# Side-chain changes in a minibinder against an SCP2 domain-containing protein

The target was an SCP2 domain-containing protein from unclassified Gemmatimonadota.

Target sequence: MTAALHAFPSAEWVAAYEAAINSSEDYRSASTDWTHGSVALVMPAQPGIGVPEDVGIWLDLERGVCRAAKLVARQDAQQAAFVLTAEYRYWKQIIKKELGPIAGIMQRKVALQGSLPIVVRFIKSAEALVDAATRVPTRFLDEGAGA

Starting binder: QNIISASDFSKEELREFLDRAEKEHNKTLMIALMIIADGGENPEFFKLFESDDLSEEELEALRKKAVAAMEKLLA

Modelled complex:
């Protein structure tokens, strides 16, 4: 049975992402010591592909559990302890496993607001969060709904 | 905003990263530590992120390089 595709970055995509994080043993085991606060993934507006306003995905992370994941306005996302901002094309590359999250930060494709030393300490957690995203059945807005 | 380098970290943080590199076999961590120790001066290190999965031997070789770079930095 084929799973339904969720439009990235829709609310249903975010709900599926929360479930994928919480079913990930790799994330849980890498993140048992995570007490450094929430993480927001931010995408600036790009109306030409169907993102009319800036979008945030806010993750309430604590000791290997995602307690909530919410689609939020950028203003709310900026309150997170860690804010990772990248254009749609880079988030798409990350979800397709074409760009790693740490590589994205180090290549300046992903802008980080927050403690870089903590991010480096939790590289395995960052990799597991991305791996969880790659498991969400995803429809990319720039690829259309199909013919 | 700046290229990640050793100056972004305390000596205690760098020591902790070295200790982890001696215990873990994570390609991304090893590449990150080499870039940190090098101050982002070697573009070939950034290309390593694009490589396919490494064999156990290749990963061990990369780990040894990262450990050596961090040891030199901390000497």
């Amino acid at each position: 049975m084929t799973a339904a595709l969720h439009a990235f970055p829709s609310a249903e995509w975010v709900a599926a992402y929360e479930a994928a994080i919480n079913s990930s043993e790799d994330y849980r085991s890498a993140s048992t010591d995570w007490t450094h606060g929430s993480v927001a993934l931010v995408m600036p507006a790009q109306p030409g592909i169907g993102v009319p306003e800036d979008v945030g995905i806010w993750l309430d992370l604590e000791r290997g559990v995602c307690r909530a994941a919410k689609l939020v306005a950028r203003q709310d996302a900026q309150q997170a302890a860690f804010v990772l901002t990248a254009e749609y094309r880079y988030w798409k590359q990350i979800i397709k496993k074409e760009l790693g999250p740490i590589a994205g930060i180090m290549q300046r494709k992903v802008a980080l607001q927050g403690s870089l030393p903590i991010v480096v300490r939790f590289i395995k957690s960052a990799e597991a969060l991305v791996d969880a995203a790659t498991r969400v059945p995803t429809r990319f807005l720039d690829e259309g709904a199909g013919a | 905003q700046n290229i990640i380098s050793a100056s972004d970290f305390s000596k205690e943080e760098l020591r902790e990263f070295l200790d982890r590199a001696e215990k873990e076999h994570n390609k991304t961590l090893m590449i990150a530590l080499m870039i940190i120790a090098d101050g982002g001066e070697n573009p070939e290190f950034f290309k390593l992120f694009e490589s396919d999965d490494l064999s156990e031997e290749e990963l061990e070789a990369l780990r040894k390089k990262a450990v050596a770079a961090m040891e030199k930095l901390l000497a």

All structures and binding effects described here were inferred by computation, not measured.

## Trial 1: Aspartate in place of Asn2, asparagine in place of Glu13

The binder's Asn2, in a loop, grazed target Arg108, while Glu13, in helix 1, rested against target Pro117. The double change was predicted to leave the binder less able to bind. The variant could not be placed reliably on the target, and the starting design remained the parent sequence, the basis for further changes.

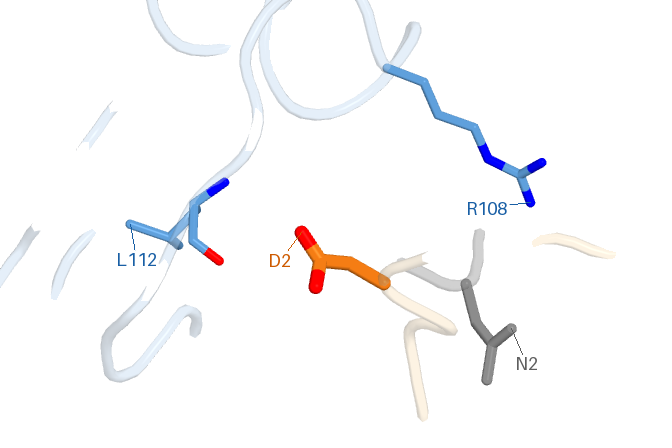
Aspartate in place of Asn2 near target Arg108 and Leu112, with the old side chain gray, the new one orange and target residues blue. These views use one predicted model apiece and draw its polar contacts as dashes; the text goes by what most predictions agree on, which may be fewer bonds.

## Trial 2: Arginine in place of Gln1, lysine in place of Glu13

Gln1, at the binder's tip, had no lasting target contact, whereas Glu13 touched target Pro117. On this prediction, the changes would make binding much weaker. No dependable binding arrangement emerged. Both changes made the binder more positive, which may have suited this arginine- and lysine-bearing site poorly.

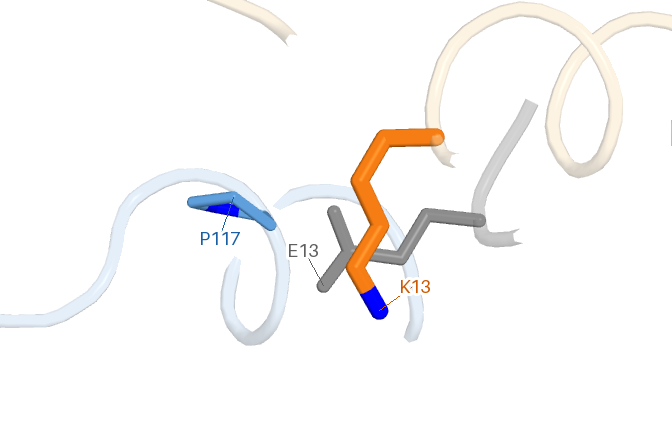
Lysine in place of Glu13, with target Pro117.

## Trial 3: Serine in place of Glu13

Here Glu13, the neighbor of target Pro117, was changed alone. In predicted binding, the advantage went to the parent sequence. The variant's position was uncertain, but serine is shorter and uncharged, so it may have given up a favorable negative charge near target Arg121.

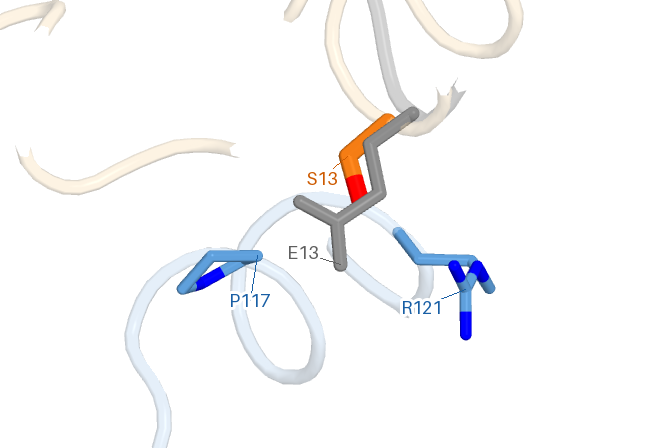
Serine in place of Glu13, with target Pro117 and Arg121.

## Trial 4: Tyrosine in place of Phe17, methionine in place of Phe49

Phe17 in binder helix 1 lay against target Val120, and Phe49 in helix 3 covered target Ala103 and Met106. Following these changes, the binder was expected to bind far less tightly. Its new contacts could not be assigned. A hydroxyl added to a nonpolar patch, or a flat ring exchanged for a flexible chain, could each have been costly.

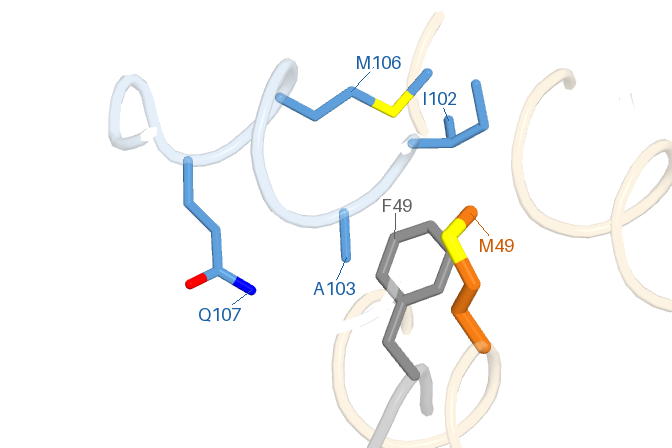
Methionine in place of Phe49, with target Ile102, Ala103, Met106 and Gln107.

## Trial 5: Methionine in place of Phe17, tyrosine in place of Ile36

The binder's Phe17 met target Val120, while Ile36 in helix 2 made no consistent target contact. Of the two designs, the better predicted binder was by far the parent sequence. The variant found no convincing placement. Losing the ring at position 17 or crowding position 36 might have disturbed how the helices fitted together.

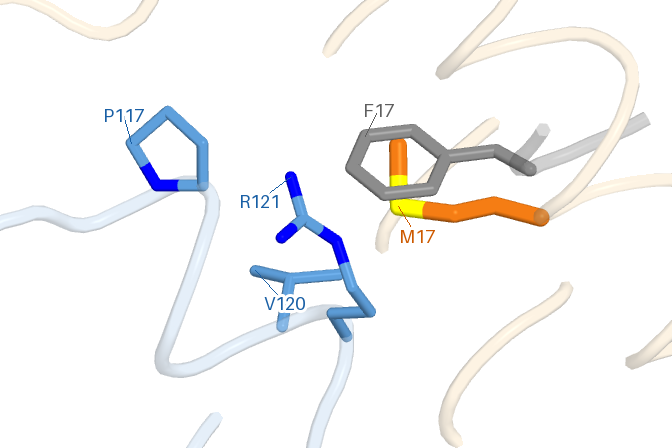
Methionine in place of Phe17, with target Pro117, Val120 and Arg121.

## Trial 6: Threonine in place of Ile36

The binder's Ile36, with no regular partner on the target, was now changed alone. The threonine variant was predicted to be much less able to bind, and its complex was poorly defined. Threonine is branched like isoleucine but smaller and polar, which suggested that this position needed well-fitted nonpolar bulk, perhaps to support the binding face.

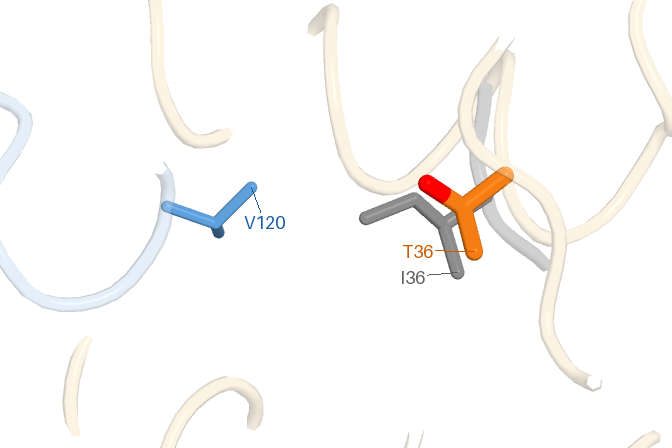
Threonine in place of Ile36, with target Val120.

## Trial 7: Valine in place of Ile36, glycine in place of Phe49

Of these binder residues, only Phe49 consistently touched the target, at Ala103 and Met106. On this prediction, the pair would weaken binding. The new contacts were uncertain. Glycine removes the whole side chain and tends to destabilize helices, a plausible cause, although the shorter valine may also have contributed.

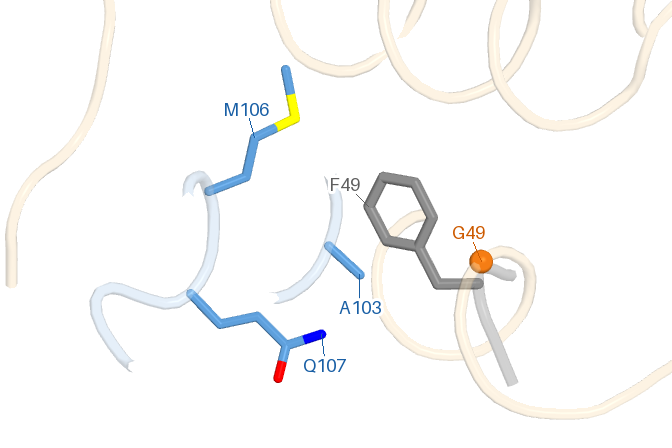
Glycine in place of Phe49, with the variant overlaid on the parent sequence's pose beside target Ala103, Met106 and Gln107.

## Trial 8: Lysine in place of Glu41

Glu41 sat in a binder loop and had no steady hold on the target. Against the parent sequence, the predicted binding advantage went to the variant. Lys41 made no lasting contact either, so contacts did not explain the result. The change was carried into the parent sequence.

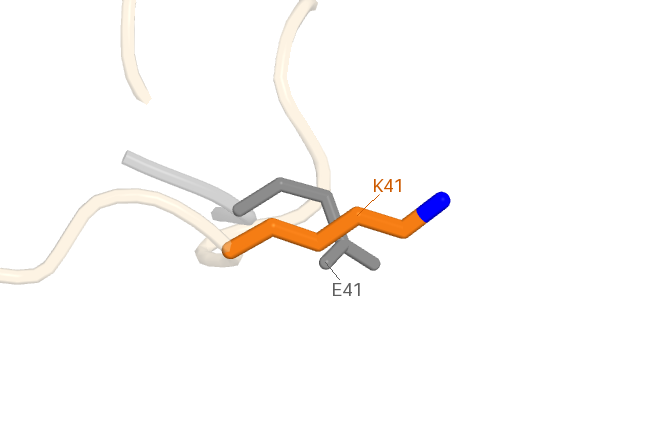
Lysine in place of Glu41, with no target residue close enough to show.

## Trial 9: Phenylalanine in place of Met30

Met30, in binder helix 2, did not regularly touch the target. Following this change, the binder was expected to bind much less tightly. No trustworthy complex was obtained to show why, though a rigid ring may have fitted poorly where flexible methionine had sat.

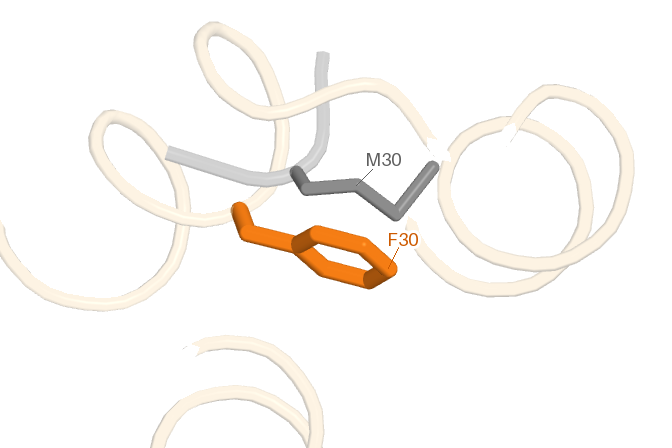
Phenylalanine in place of Met30, with no target residue within drawing range.

## Trial 10: Aspartate in place of Glu24, isoleucine in place of Phe46

In this parent sequence, loop residue Glu24 only brushed target Lys124, while Phe46 in helix 3 pressed against target Met106 and Gln107. Of the two designs, the parent sequence was the far better predicted binder. The variant's placement was unresolved. The shorter acid may have fallen out of reach of the lysine, or isoleucine may have covered the methionine less well than a ring.

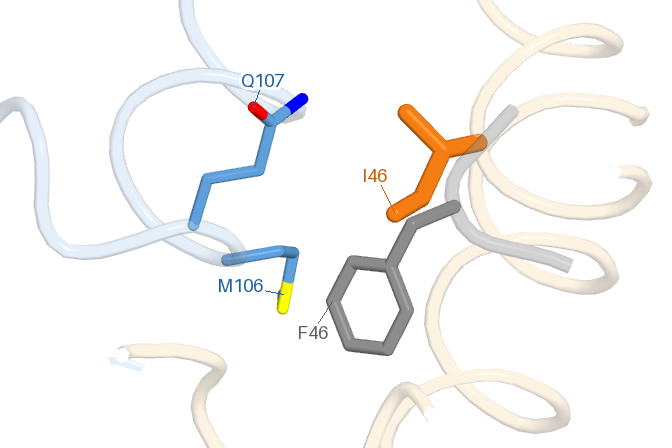
Isoleucine in place of Phe46, with target Met106 and Gln107.

## Trial 11: Alanine in place of Asp8

Asp8, in the binder's opening loop, made glancing contact with target Pro117. The alanine variant was predicted to be less able to bind. Ala8 kept that light touch, but a backbone hydrogen bond between binder Asn2 and target Arg108 disappeared. Aspartate often stabilizes turns, so it may have helped hold this loop in position.

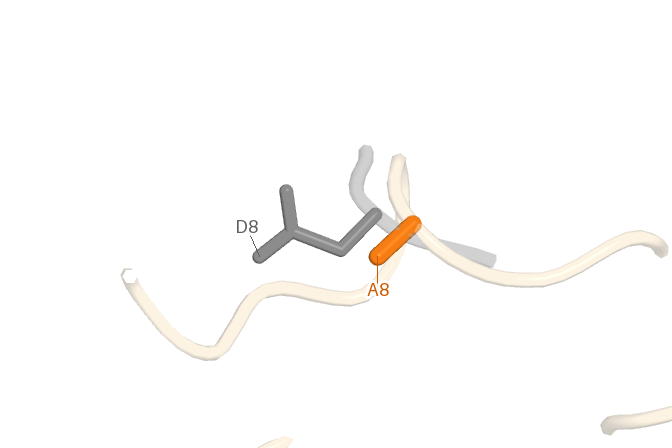
Alanine in place of Asp8, with no target residue near enough to draw.

## Trial 12: Lysine in place of Glu13, isoleucine in place of Thr28

The binder's Glu13 touched target Pro117. Its Thr28, in helix 2, nestled among target Ile102, Ile123 and Glu127 and hydrogen-bonded to that glutamate. On this prediction, the changes would make binding much weaker. No reliable arrangement emerged. Isoleucine lacks the hydroxyl for that bond, but Lys13 had also featured in the large loss of trial 2, so neither change could be blamed alone.

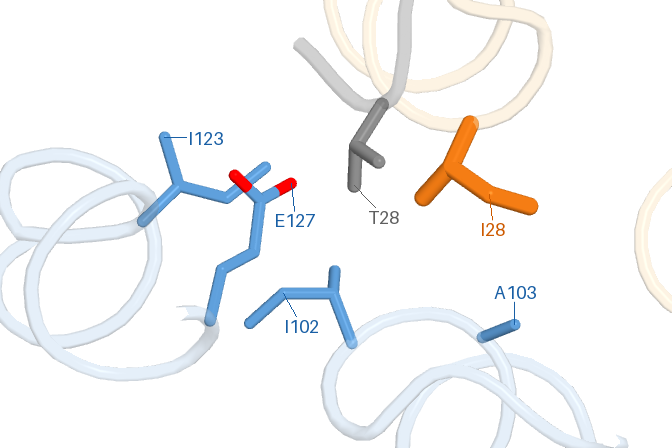
Isoleucine in place of Thr28, with target Ile102, Ala103, Ile123 and Glu127.

## Trial 13: Methionine in place of Arg20, phenylalanine in place of Leu29

Arg20 in binder helix 1 lay along target Arg121 and hydrogen-bonded to the target backbone at Val120 and Arg121. Leu29 in binder helix 2 touched target Ile123. In predicted binding, a large advantage went to the variant.

Met20 gave up the hydrogen bonds but stayed against target Arg121, and Phe29 reached target Val120 as well as Ile123. Target Lys124 also gained a salt bridge with binder Glu24 and contact with binder Asn26. The ring may have filled the nonpolar patch better, while methionine may have relieved repulsion between arginines. Both changes entered the parent sequence.

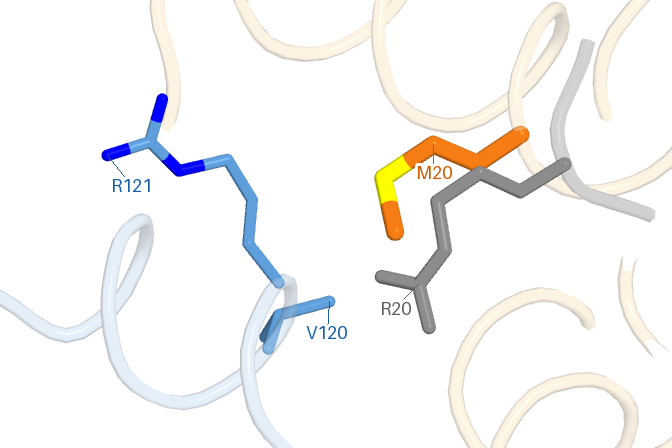
Methionine in place of Arg20, with target Val120 and Arg121.

## Trial 14: Leucine in place of Phe29, glutamate in place of Lys41

The binder's Phe29 spanned target Val120 and Ile123, while Lys41 had no stable target partner. Following the return of both to their starting residues, the binder was expected to bind less tightly. Leu29 touched only target Ile123, and Glu41 made no lasting contact. This fitted a role for the ring without proving it, since glutamate was already the less favored residue at position 41.

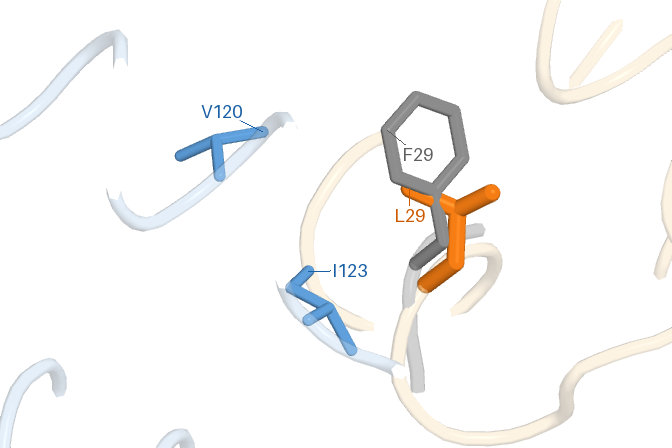
Leucine in place of Phe29, with target Val120 and Ile123.

## Trial 15: Glutamine in place of Ala32, valine in place of Ile36

In this parent sequence, Ala32 and Ile36 of helix 2 both leaned on target Met106. Of the two designs, the better predicted binder was the parent sequence, by a wide margin. The variant's contacts could not be established. Glutamine may have been too large and polar for alanine's space, and valine may have left a gap.

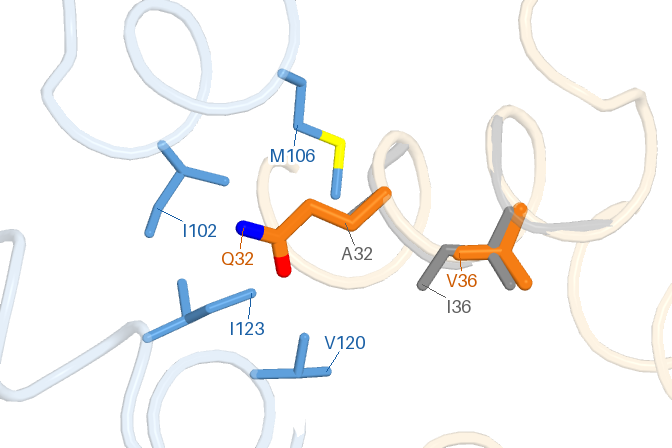
Glutamine in place of Ala32 and valine in place of Ile36, overlaid on the parent sequence's pose with target Ile102, Met106, Val120 and Ile123.

## Trial 16: Aspartate in place of Glu13, isoleucine in place of Met70

The binder's Glu13 still rested on target Pro117, while Met70 in helix 4 had no persistent target contact. The variant was predicted to be better able to bind. Asp13 kept the proline contact, Ile70 did not engage the target, and binder Ile36 now reached target Val120. Unlike asparagine, serine and lysine, aspartate preserved the negative charge at position 13, which may explain why it was tolerated. The gain could not be credited to either change alone, and both were kept.

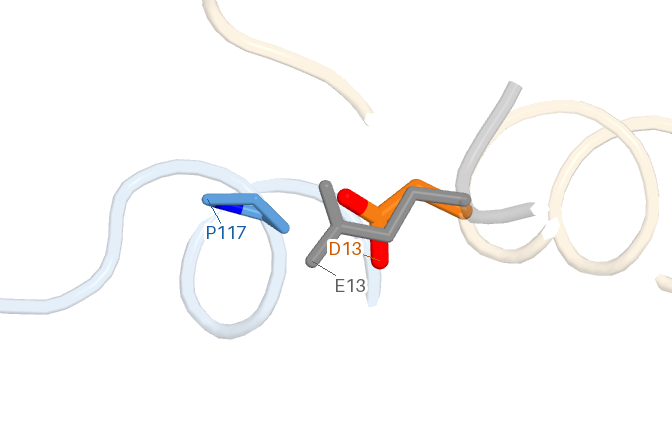
Aspartate in place of Glu13, with target Pro117.

## What this target wants from a binder

The best design came from trial 16 and was predicted to bind far better than the start. It carried Asp13, Met20, Phe29, Lys41 and Ile70, and its interface was modelled with confidence.

Final binder: QNIISASDFSKEDLREFLDMAEKEHNKTFMIALMIIADGGKNPEFFKLFESDDLSEEELEALRKKAVAAIEKLLA

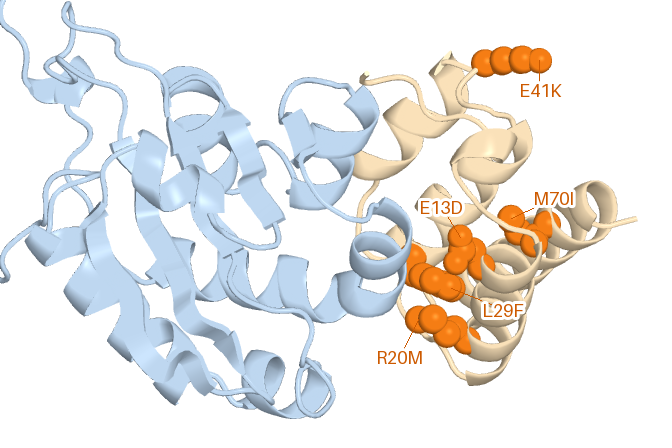
The whole final complex, with the target pale blue, the binder pale orange and side chains that differ from the start as orange spheres.

The predictions favored a nonpolar, ring-rich binding face. Binder Phe9, Phe17 and Phe29 gathered around target Val120, while binder Ile4, Ala32, Ile35, Phe46 and Phe49 surrounded target Met106. Binder Ile36 linked the two patches, and uncharged Met20 lay against target Arg121.

At the rim, they favored acidic and polar side chains: binder Asp13 beside target Pro117, salt bridges from binder Glu16 and Glu24 to target Arg121 and Lys124 respectively, and hydrogen bonds from binder Asn26 and Thr28 to target Glu127. Outside the contact surface, lysine was preferred to glutamate at binder position 41.

Single changes argued against serine at binder position 13, threonine at 36, phenylalanine at 30 and alanine at 8, so even residues with little target contact mattered. Paired changes argued, less directly, against lysine at 13, glutamine at 32, losing the Thr28 hydroxyl, and replacing the phenylalanines at 17, 29, 46 or 49.